The target is a Rieske domain-containing protein.

Target sequence: MAESGFEKVAETSELSPGEMKSVQLSQEELCLANVDGNFYAIENSCSHMGGPLASGELDGEQVECPLHGAIFNVVTGEVQNPPARDGVQAREVRISGNDILVGPPKP

Starting antibody Fv, numbered sequentially along each chain: VH: QVQLVESGGGVVQPGGSLRLSCAASGFLFELYAMHWVRQVPGKGLEWVAIIKDDGITKYYADSVQGRFTISRDNSKKTLFLRMNSLRAEDTAVYYCAKQHHSDKTFRYWGQGTLVTVSS VL: DIQMTQSPSTLSASVGDRVTITCRASQGIDDWLAWYQQKPGKAPKLLIYKATSLKSGVPSRFSGSGSGTEFTLTITSLQPEDFATYYCQQTGGLSTFGQGTKVEIK

A model of the two together, with the target as the first chain:
């Protein structure tokens, strides 16, 4: 059972370290990333032109959008390189057994 | 996971032709510029060609200009290099490489395919 | 074309040594420079991008410096797995590589 505000989006076996995948949370598409065994979730839509971040490239905590190469931090959602100028929303992530749960927006 | 697998290498006589393929998987191939890079065994890396994601914009090293043609089939996620008028100095391992957007580096390479041009 | 001149061509070193490899561009390339490591029978592996940025998973004993026309790769304490050939690459124009530096065990 998910805790208040957390929903299961995937299982830990679905995503190896250094991988990303698109997951659905209610009506929102998220980029789920495994960074050295830690899981993080941000909006999947790049703030520049809507590119699918989960289909981009992950280097440590940095994800590069596949359209024009904007870079975001997957932990915080902060923009780290042009052409994007704004960050994307990061969400809380919890692991319960083998389940990856995503919760409310991070502050 | 990003994977690039070259094929089509072999032994060919000078003046001959050969077509290399690079099968791509694990990424949106159609959004990335792709390159060929070669290496004579025991020698350094030499950039050969780029084709941009549009499938039209292409550039070549001077050493291969007019003899080699880079192309791509985005629906099959495959990169090609057609090599004509082959010379002994074209003997090398040929790698395909995926260009990173922000810094133009090659973070993913295939394992290479050997082309040997000899009589 | 932008030519990349790499030196030395070969370097003999012992485990624990500080190793410095230089790369010079024939014209300014700002920080559009990368360093790769290659071991026999393997494809090159990216170490440093944008002259100074360390790729994730690369040991911190590797560092890059420089801008414009002159660049340096430094290994502060050489380890057995670091015996390899190193290449610089400029990406400011059509990509070109330096000739390579083979780091050999002394």
């Amino acid at each position: 059972m998910a805790e208040s505000g957390f929903e299961k989006v995937a299982e830990t076996s679905e995503l190896s370290p250094g991988e990303m995948k698109s997951v659905q949370l209610s009506q929102e598409e998220l980029c789920l990333a495994n960074v050295d065994g830690n899981f993080y979730a941000i909006e999947n839509s790049c703030s520049h032109m809507g590119g699918p971040l989960a289909s981009g490239e992950l280097d440590g905590e940095q994800v590069e959008c596949p359209l024009h190469g904007a870079i975001f931090n997957v932990v915080t959602g902060e923009v780290q390189n042009p052409p994007a100028r704004d960050g994307v929303q990061a969400r809380e992530v919890r692991i319960s057994g083998n389940d990856i749960l995503v919760g409310p927006p991070k502050p | 996971q990003v994977q690039l697998v070259e094929s089509g290498g072999g032994v060919v006589q000078p003046g001959g032709s050969l077509r290399l393929s690079c099968a791509a998987s694990g990424f949106l191939f159609e959004l990335y510029a792709m390159h060929w890079v070669r290496q004579v065994p025991g020698k350094g890396l030499e950039w050969v060609a780029i084709i941009k994601d549009d499938g039209i914009t292409k550039y070549y090293a001077d050493s291969v200009q007019g003899r080699f043609t880079i192309s791509r089939d985005n629906s099959k996620k495959t990169l090609f290099l057609r090599m004509n008028s082959l010379r002994a100095e074209d003997t090398a391992v040929y790698y395909c490489a995926k260009q990173h957007h922000s810094d133009k580096t090659f973070r993913y390479w295939g394992q290479g395919t050997l082309v040997t041009v000899s009589s | 074309d932008i030519q990349m001149t790499q030196s030395p061509s070969t370097l003999s070193a012992s485990v624990g040594d500080r190793v410095t490899i230089t790369c010079r561009a024939s014209q300014g390339i700002d920080d559009w420079l990368a360093w790769y490591q290659q071991k026999p029978g393997k494809a090159p592996k990216l170490l440093i991008y944008k002259a100074t940025s360390l790729k994730s998973g690369v040991p911190s004993r590797f560092s890059g410096s420089g801008s414009g026309t002159e660049f340096t790769l430094t290994i502060t304490s050489l380890q057995p797995e670091d015996f390899a050939t190193y290449y610089c690459q400029q990406t400011g124009g059509l990509s070109t590589f330096g000739q390579g530096t083979k780091v050999e065990i002394k």

All structures here are computed, and every gain or loss in binding is a model's prediction, with nothing measured.

What happens if heavy-chain L31->P goes into CDR-H1? The swap is expected to hurt, so the starting design remains the reference, the best so far. Proline restricts the backbone and removes its amide hydrogen, which could disturb the loop. Neither design has a reliable placement on the target, though, so contacts cannot explain the result.

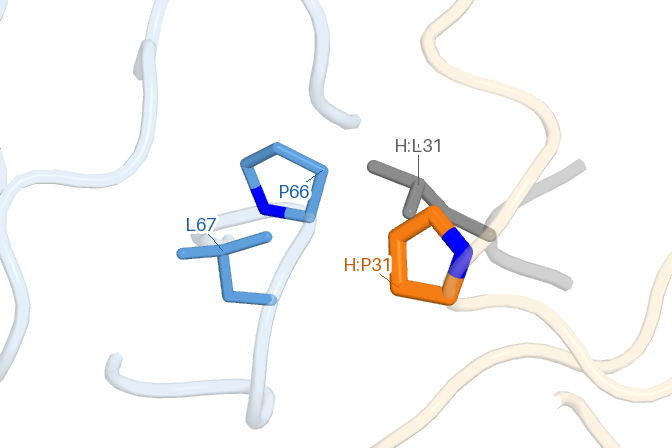
Heavy-chain L31->P near target P66 and L67, with the old side chain in gray, the new one in orange and the target's residues in blue. Each close-up shows one of several predicted models, with close polar atoms joined by dashes; the text goes by what most predictions agree on, which may be fewer bonds.

What about heavy-chain L31->V together with heavy-chain Y108->H in CDR-H3? This pair is also expected to hurt. Valine is shorter than leucine, and histidine is smaller and more polar than tyrosine. With the pose still uncertain, we cannot say which change matters.

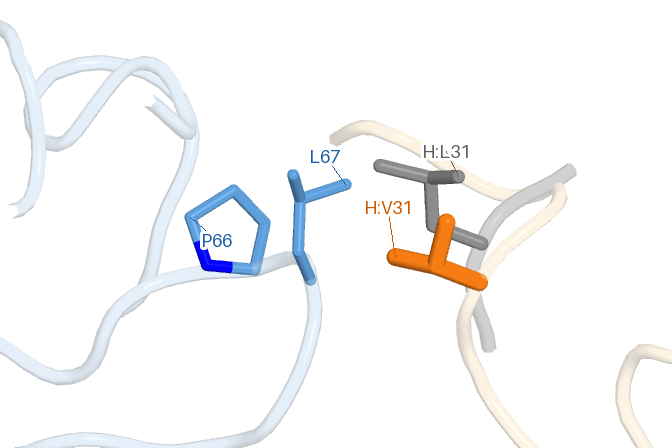
Heavy-chain L31->V beside target P66 and L67.

How does heavy-chain Y32->M fare, one position further along CDR-H1? We expect it to hurt binding. A flat aromatic ring gives way to a flexible chain, but there is no trustworthy pose before or after to show what that costs.

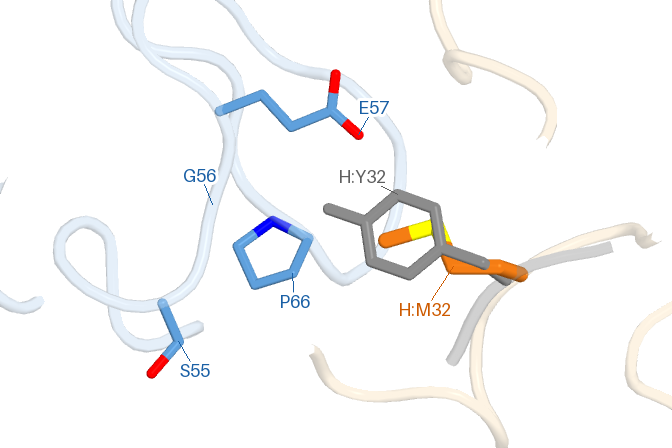
Heavy-chain Y32->M with target S55, G56, E57 and P66.

What follows from light-chain T52->S and S56->H in CDR-L2, with light-chain G93->S in CDR-L3? Together they are expected to help greatly, and all three enter the new reference. The antibody now settles into a definite pose. Light-chain H56 hydrogen-bonds to target D36, forms a backbone hydrogen bond with D59, and rests against D59 and G60. Neither new serine keeps a consistent contact with the target.

Histidine offers both a hydrogen-bond donor for a carboxylate and a ring to lay against a glycine. That makes it the likeliest contributor, although this round does not separate the three swaps.

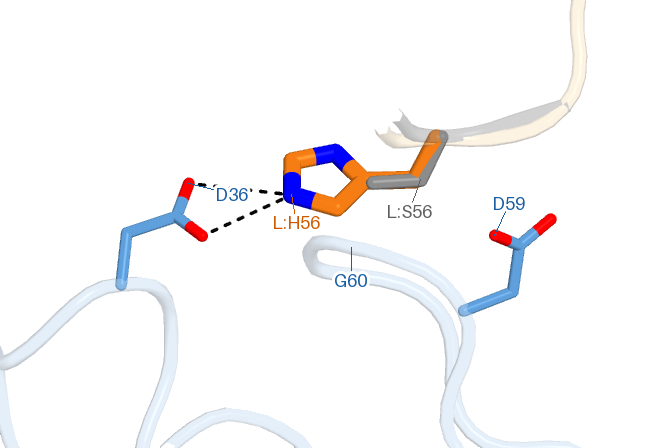
Light-chain S56->H with target D36, D59 and G60.

Now suppose we combine heavy-chain I56->D in CDR-H2 with heavy-chain H100->Y in CDR-H3: which way does the design move? The pair is expected to help, and both swaps are carried forward. Heavy-chain position 56 has no lasting target contact with either side chain. At 100, histidine hydrogen-bonds to and packs against target E57 and E64, while tyrosine keeps only the packing. Heavy-chain Y108 also comes to lie against E57.

Better packing may outweigh the lost hydrogen bonds, but we cannot exclude an indirect contribution from the aspartate.

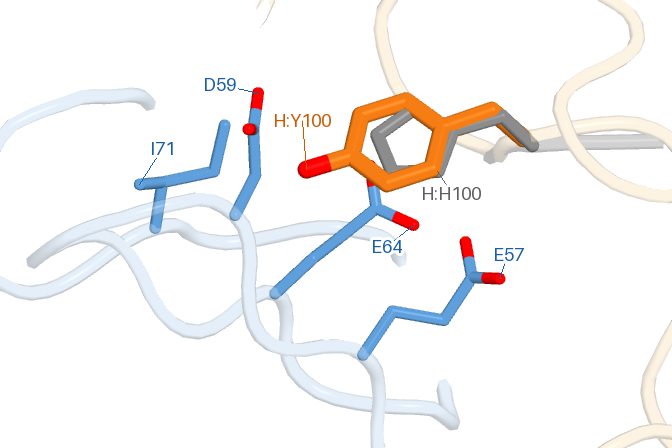
Heavy-chain H100->Y with target E57, D59, E64 and I71.

What do heavy-chain L28->A in CDR-H1 and light-chain Y49->K in the framework do together? They are expected to hurt badly. In the reference, heavy-chain L28 sits against target S55 and P66, and light-chain Y49 just grazes D59 and Q62. After the swaps, the pose is no longer dependable. Alanine may be too short to cover the proline, or lysine may be a poor substitute for the ring even beside an acidic residue. Either could account for the loss.

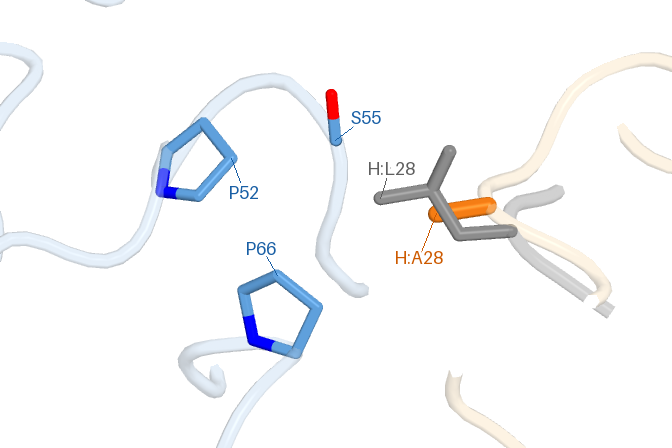
Heavy-chain L28->A with target P52, S55 and P66.

Does heavy-chain R107->K, one positive side chain for another in CDR-H3, make a difference? Yes, it is expected to hurt a great deal. Arginine forms a salt bridge with target D59, whereas lysine hydrogen-bonds to the backbone of L58. Heavy-chain Y108 also loses its packing against E57.

Since this swap comes alone and preserves charge, we can infer that geometry matters. Arginine's longer reach and broad, flat guanidinium group appear to meet D59 in a way that lysine's amine does not.

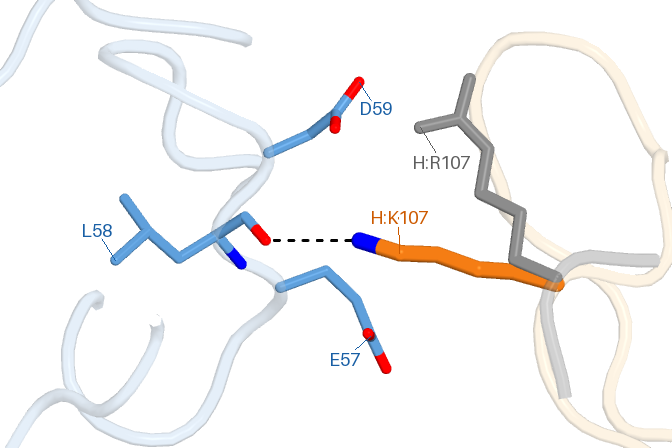
Heavy-chain R107->K with target E57, L58 and D59.

Where do heavy-chain Y32->W and Y100->H take us? The prediction is that they hurt severely. Heavy-chain Y32 lies against target P66 and Y100 against E57 and E64, but the variant has no convincing pose. Histidine at 100 supported a pose earlier, so suspicion falls on the bulkier tryptophan, which may not fit beside the proline. The paired swaps leave that unproven.

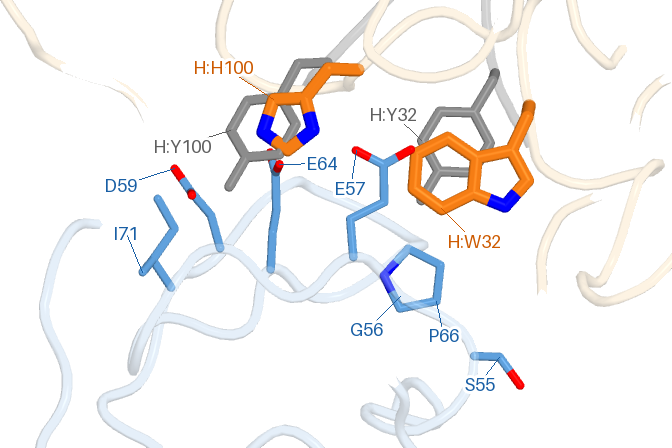
Heavy-chain Y32->W and Y100->H with target S55, G56, E57, D59, E64, P66 and I71.

How about heavy-chain S102->Y in CDR-H3, paired with light-chain Y49->Q? This combination is expected to hurt. Heavy-chain S102 hydrogen-bonds to target E64 through both backbone and side chain. Tyrosine keeps the backbone bond and reaches I71 and N81, but gives up the side-chain bond. Light-chain Q49 only brushes D59, and light-chain K55 loses its salt bridge and packing with that same aspartate.

The added packing seems not to repay the lost polar contacts, though we cannot divide the cost between the swaps.

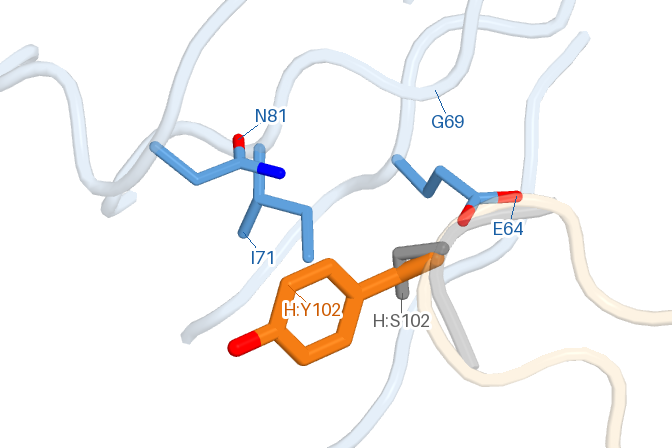
Heavy-chain S102->Y with target E64, G69, I71 and N81.

What if heavy-chain L31->V returns, this time with heavy-chain R107->I? Expect the pair to hurt sharply. In the reference, heavy-chain L31 nestles against target P66 and L67 while R107 pairs with D59, and the variant cannot be placed with confidence. Isoleucine cannot form a salt bridge, and valine has less reach toward the nonpolar loop. The lysine result makes losing arginine a plausible cause, but valine may add to the damage.

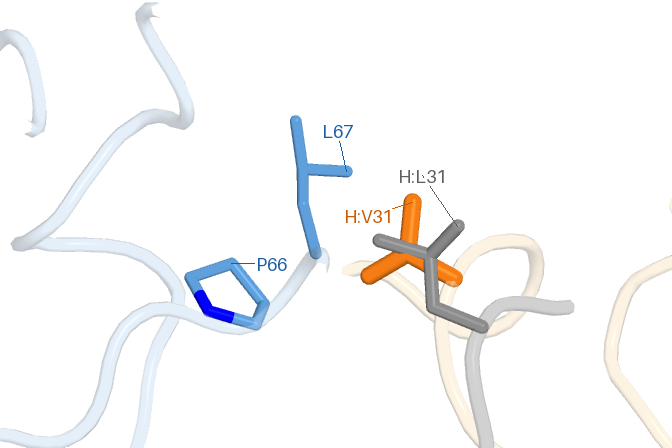
Heavy-chain L31->V shown with target P66 and L67.

What does light-chain Y49->N do on its own? It is expected to hurt. Tyrosine's faint contact with target D59 and Q62 disappears, and the neighbors shift. Heavy-chain R107 gains packing against D59 and a hydrogen bond to the backbone of L58, while heavy-chain Y108 stops packing on E57 and light-chain K55 stops packing on D59.

The framework ring may therefore matter by positioning the residues around it. That reading also fits the setbacks in the rounds with lysine and glutamine here.

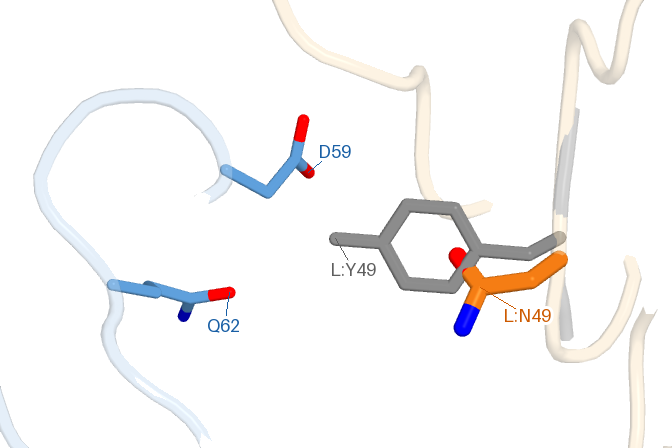
Light-chain Y49->N with target D59 and Q62.

Next, what is the effect of heavy-chain Y100->F with light-chain H56->S? These swaps are expected to hurt considerably, and no clear pose survives. Phenylalanine retains a ring that could pack against target E57 and E64, but lacks tyrosine's polar hydroxyl. Serine removes the ring that bonds to D36 and covers D59 and G60. Every design so far with serine at light-chain 56 lacks a reliable pose, which points toward the histidine without isolating it.

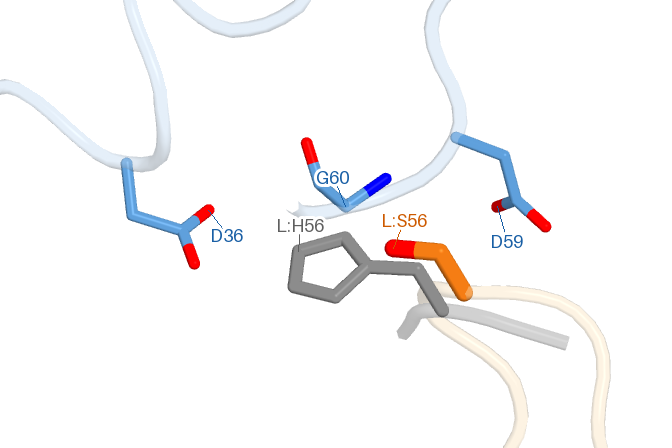
Light-chain H56->S with target D36, D59 and G60.

And if CDR-H3 receives heavy-chain K98->D and Y108->I? A large loss is predicted, so these too are expected to hurt. Both original residues engage target E57, the lysine through a salt bridge and the tyrosine through packing. Once they are replaced, the pose becomes uncertain. Aspartate would bring negative charge toward a glutamate, and isoleucine lacks the ring's flat face. Repulsion is a reasonable inference, though neither swap is tested alone.

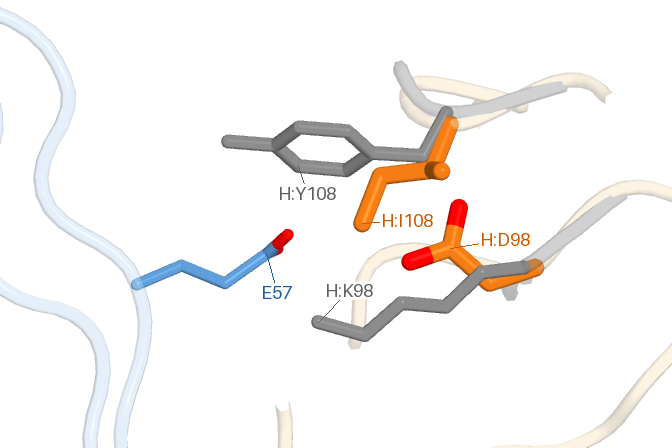
Heavy-chain Y108->I and K98->D near target E57, with the variant superimposed on the reference pose.

What comes of heavy-chain L28->F alongside heavy-chain Y100->N? The model expects them to hurt. Phenylalanine keeps leucine's contact with target S55 but trades P66 for P52. Asparagine hydrogen-bonds to E57 and E64 in place of tyrosine's packing, and light-chain K55 no longer packs against D59.

As with histidine at 100, neutral hydrogen bonds to these glutamates do not guarantee an advantage. The move away from P66 could equally be responsible.

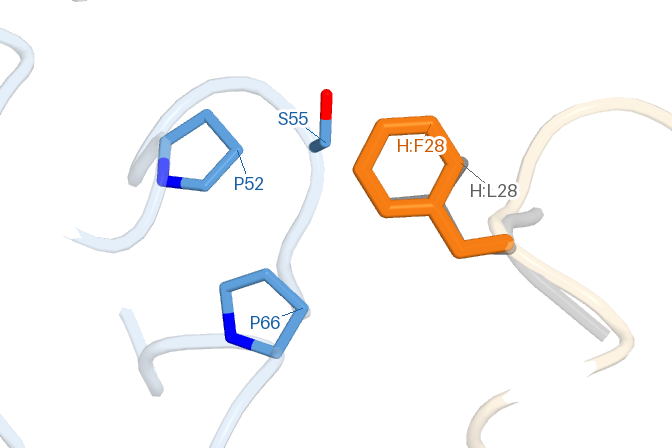
Heavy-chain L28->F with target P52, S55 and P66.

How does the design respond to heavy-chain Y100->R? This swap is expected to help, and it joins the reference. Where tyrosine only packs, arginine forms salt bridges with target E57 and E64 and still lies against E64. Heavy-chain H101 gives up its packing on E64, and light-chain K55 loses its salt bridge and packing with D59.

The gain belongs to this single swap, despite those losses. A long, positive side chain probably suits the site because it can span the neighboring glutamates and offset their charge.

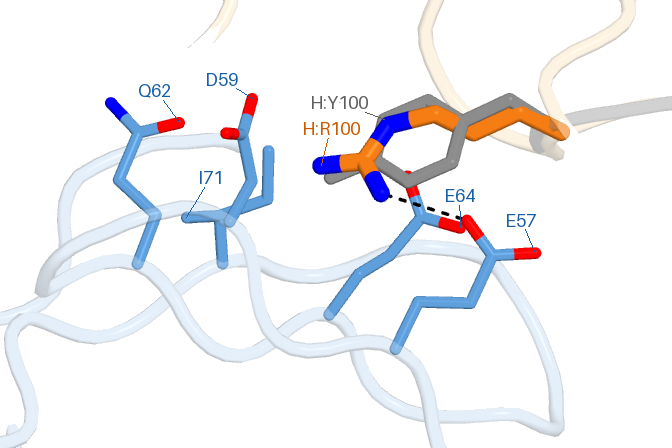
Heavy-chain Y100->R with target E57, D59, Q62, E64 and I71.

What should we make of heavy-chain S102->D combined with heavy-chain R107->I? They are expected to hurt substantially, leaving no well-defined pose. Serine's hydroxyl can donate a hydrogen bond to target E64, whereas aspartate would confront it with like charge. Isoleucine again removes the group that pairs with D59. Both changes plausibly work against this acidic surface, and their effects cannot be separated.

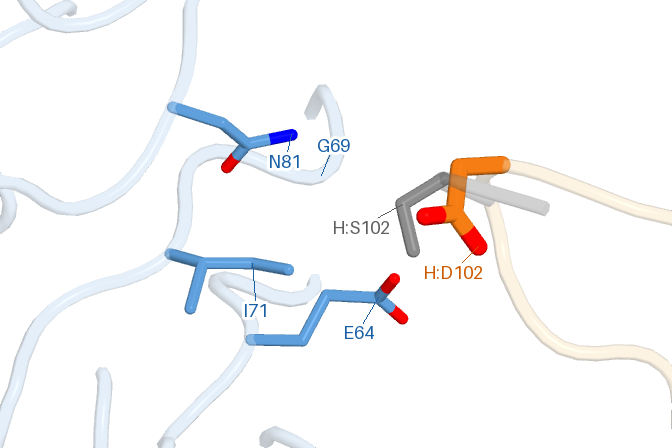
Heavy-chain S102->D with target E64, G69, I71 and N81.

The best design overall is the one from the Y100->R round, predicted to bind far better than the start and with a confidently modelled interface. Relative to the start, it carries heavy-chain I56->D and H100->R, and light-chain T52->S, S56->H and G93->S.

Its sequence is: VH: QVQLVESGGGVVQPGGSLRLSCAASGFLFELYAMHWVRQVPGKGLEWVAIIKDDGDTKYYADSVQGRFTISRDNSKKTLFLRMNSLRAEDTAVYYCAKQRHSDKTFRYWGQGTLVTVSS VL: DIQMTQSPSTLSASVGDRVTITCRASQGIDDWLAWYQQKPGKAPKLLIYKASSLKHGVPSRFSGSGSGTEFTLTITSLQPEDFATYYCQQTGSLSTFGQGTKVEIK

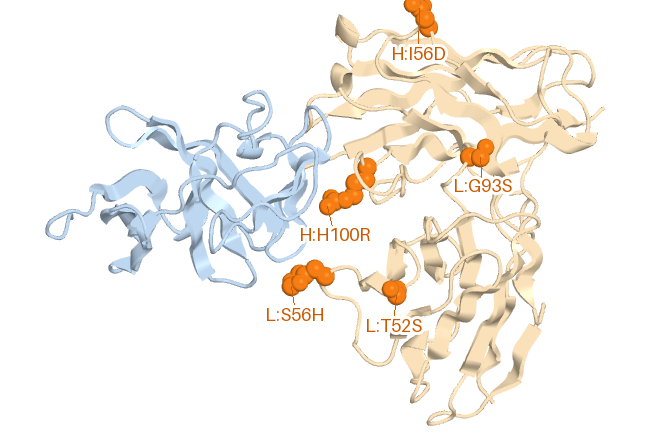
The whole final complex, with the target in pale blue, the binder in pale orange and the side chains that differ from the start as orange spheres.

So what does this target want from a binder? Above all, the predictions favor positive side chains facing its acidic strand residues: heavy-chain K98 at E57, R100 across E57 and E64, and R107 at D59, where lysine is a poor substitute. Around them, they favor a small hydrogen-bond donor at heavy-chain 102 for E64, a tyrosine at heavy-chain 108 against E57, and a histidine at light-chain 56 for D36, D59 and G60. Light-chain Y49 is worth keeping despite its slight contact.

The target's P66 is covered by heavy-chain L28, L31 and Y32, along with H101, which also hydrogen-bonds to E64 and the P66 backbone. The predictions favor keeping those leucines and that tyrosine at their present sizes, though the evidence comes mostly from paired swaps. With the same caution, they argue against aspartate at heavy-chain 98 or 102 and a nonpolar residue at heavy-chain 107.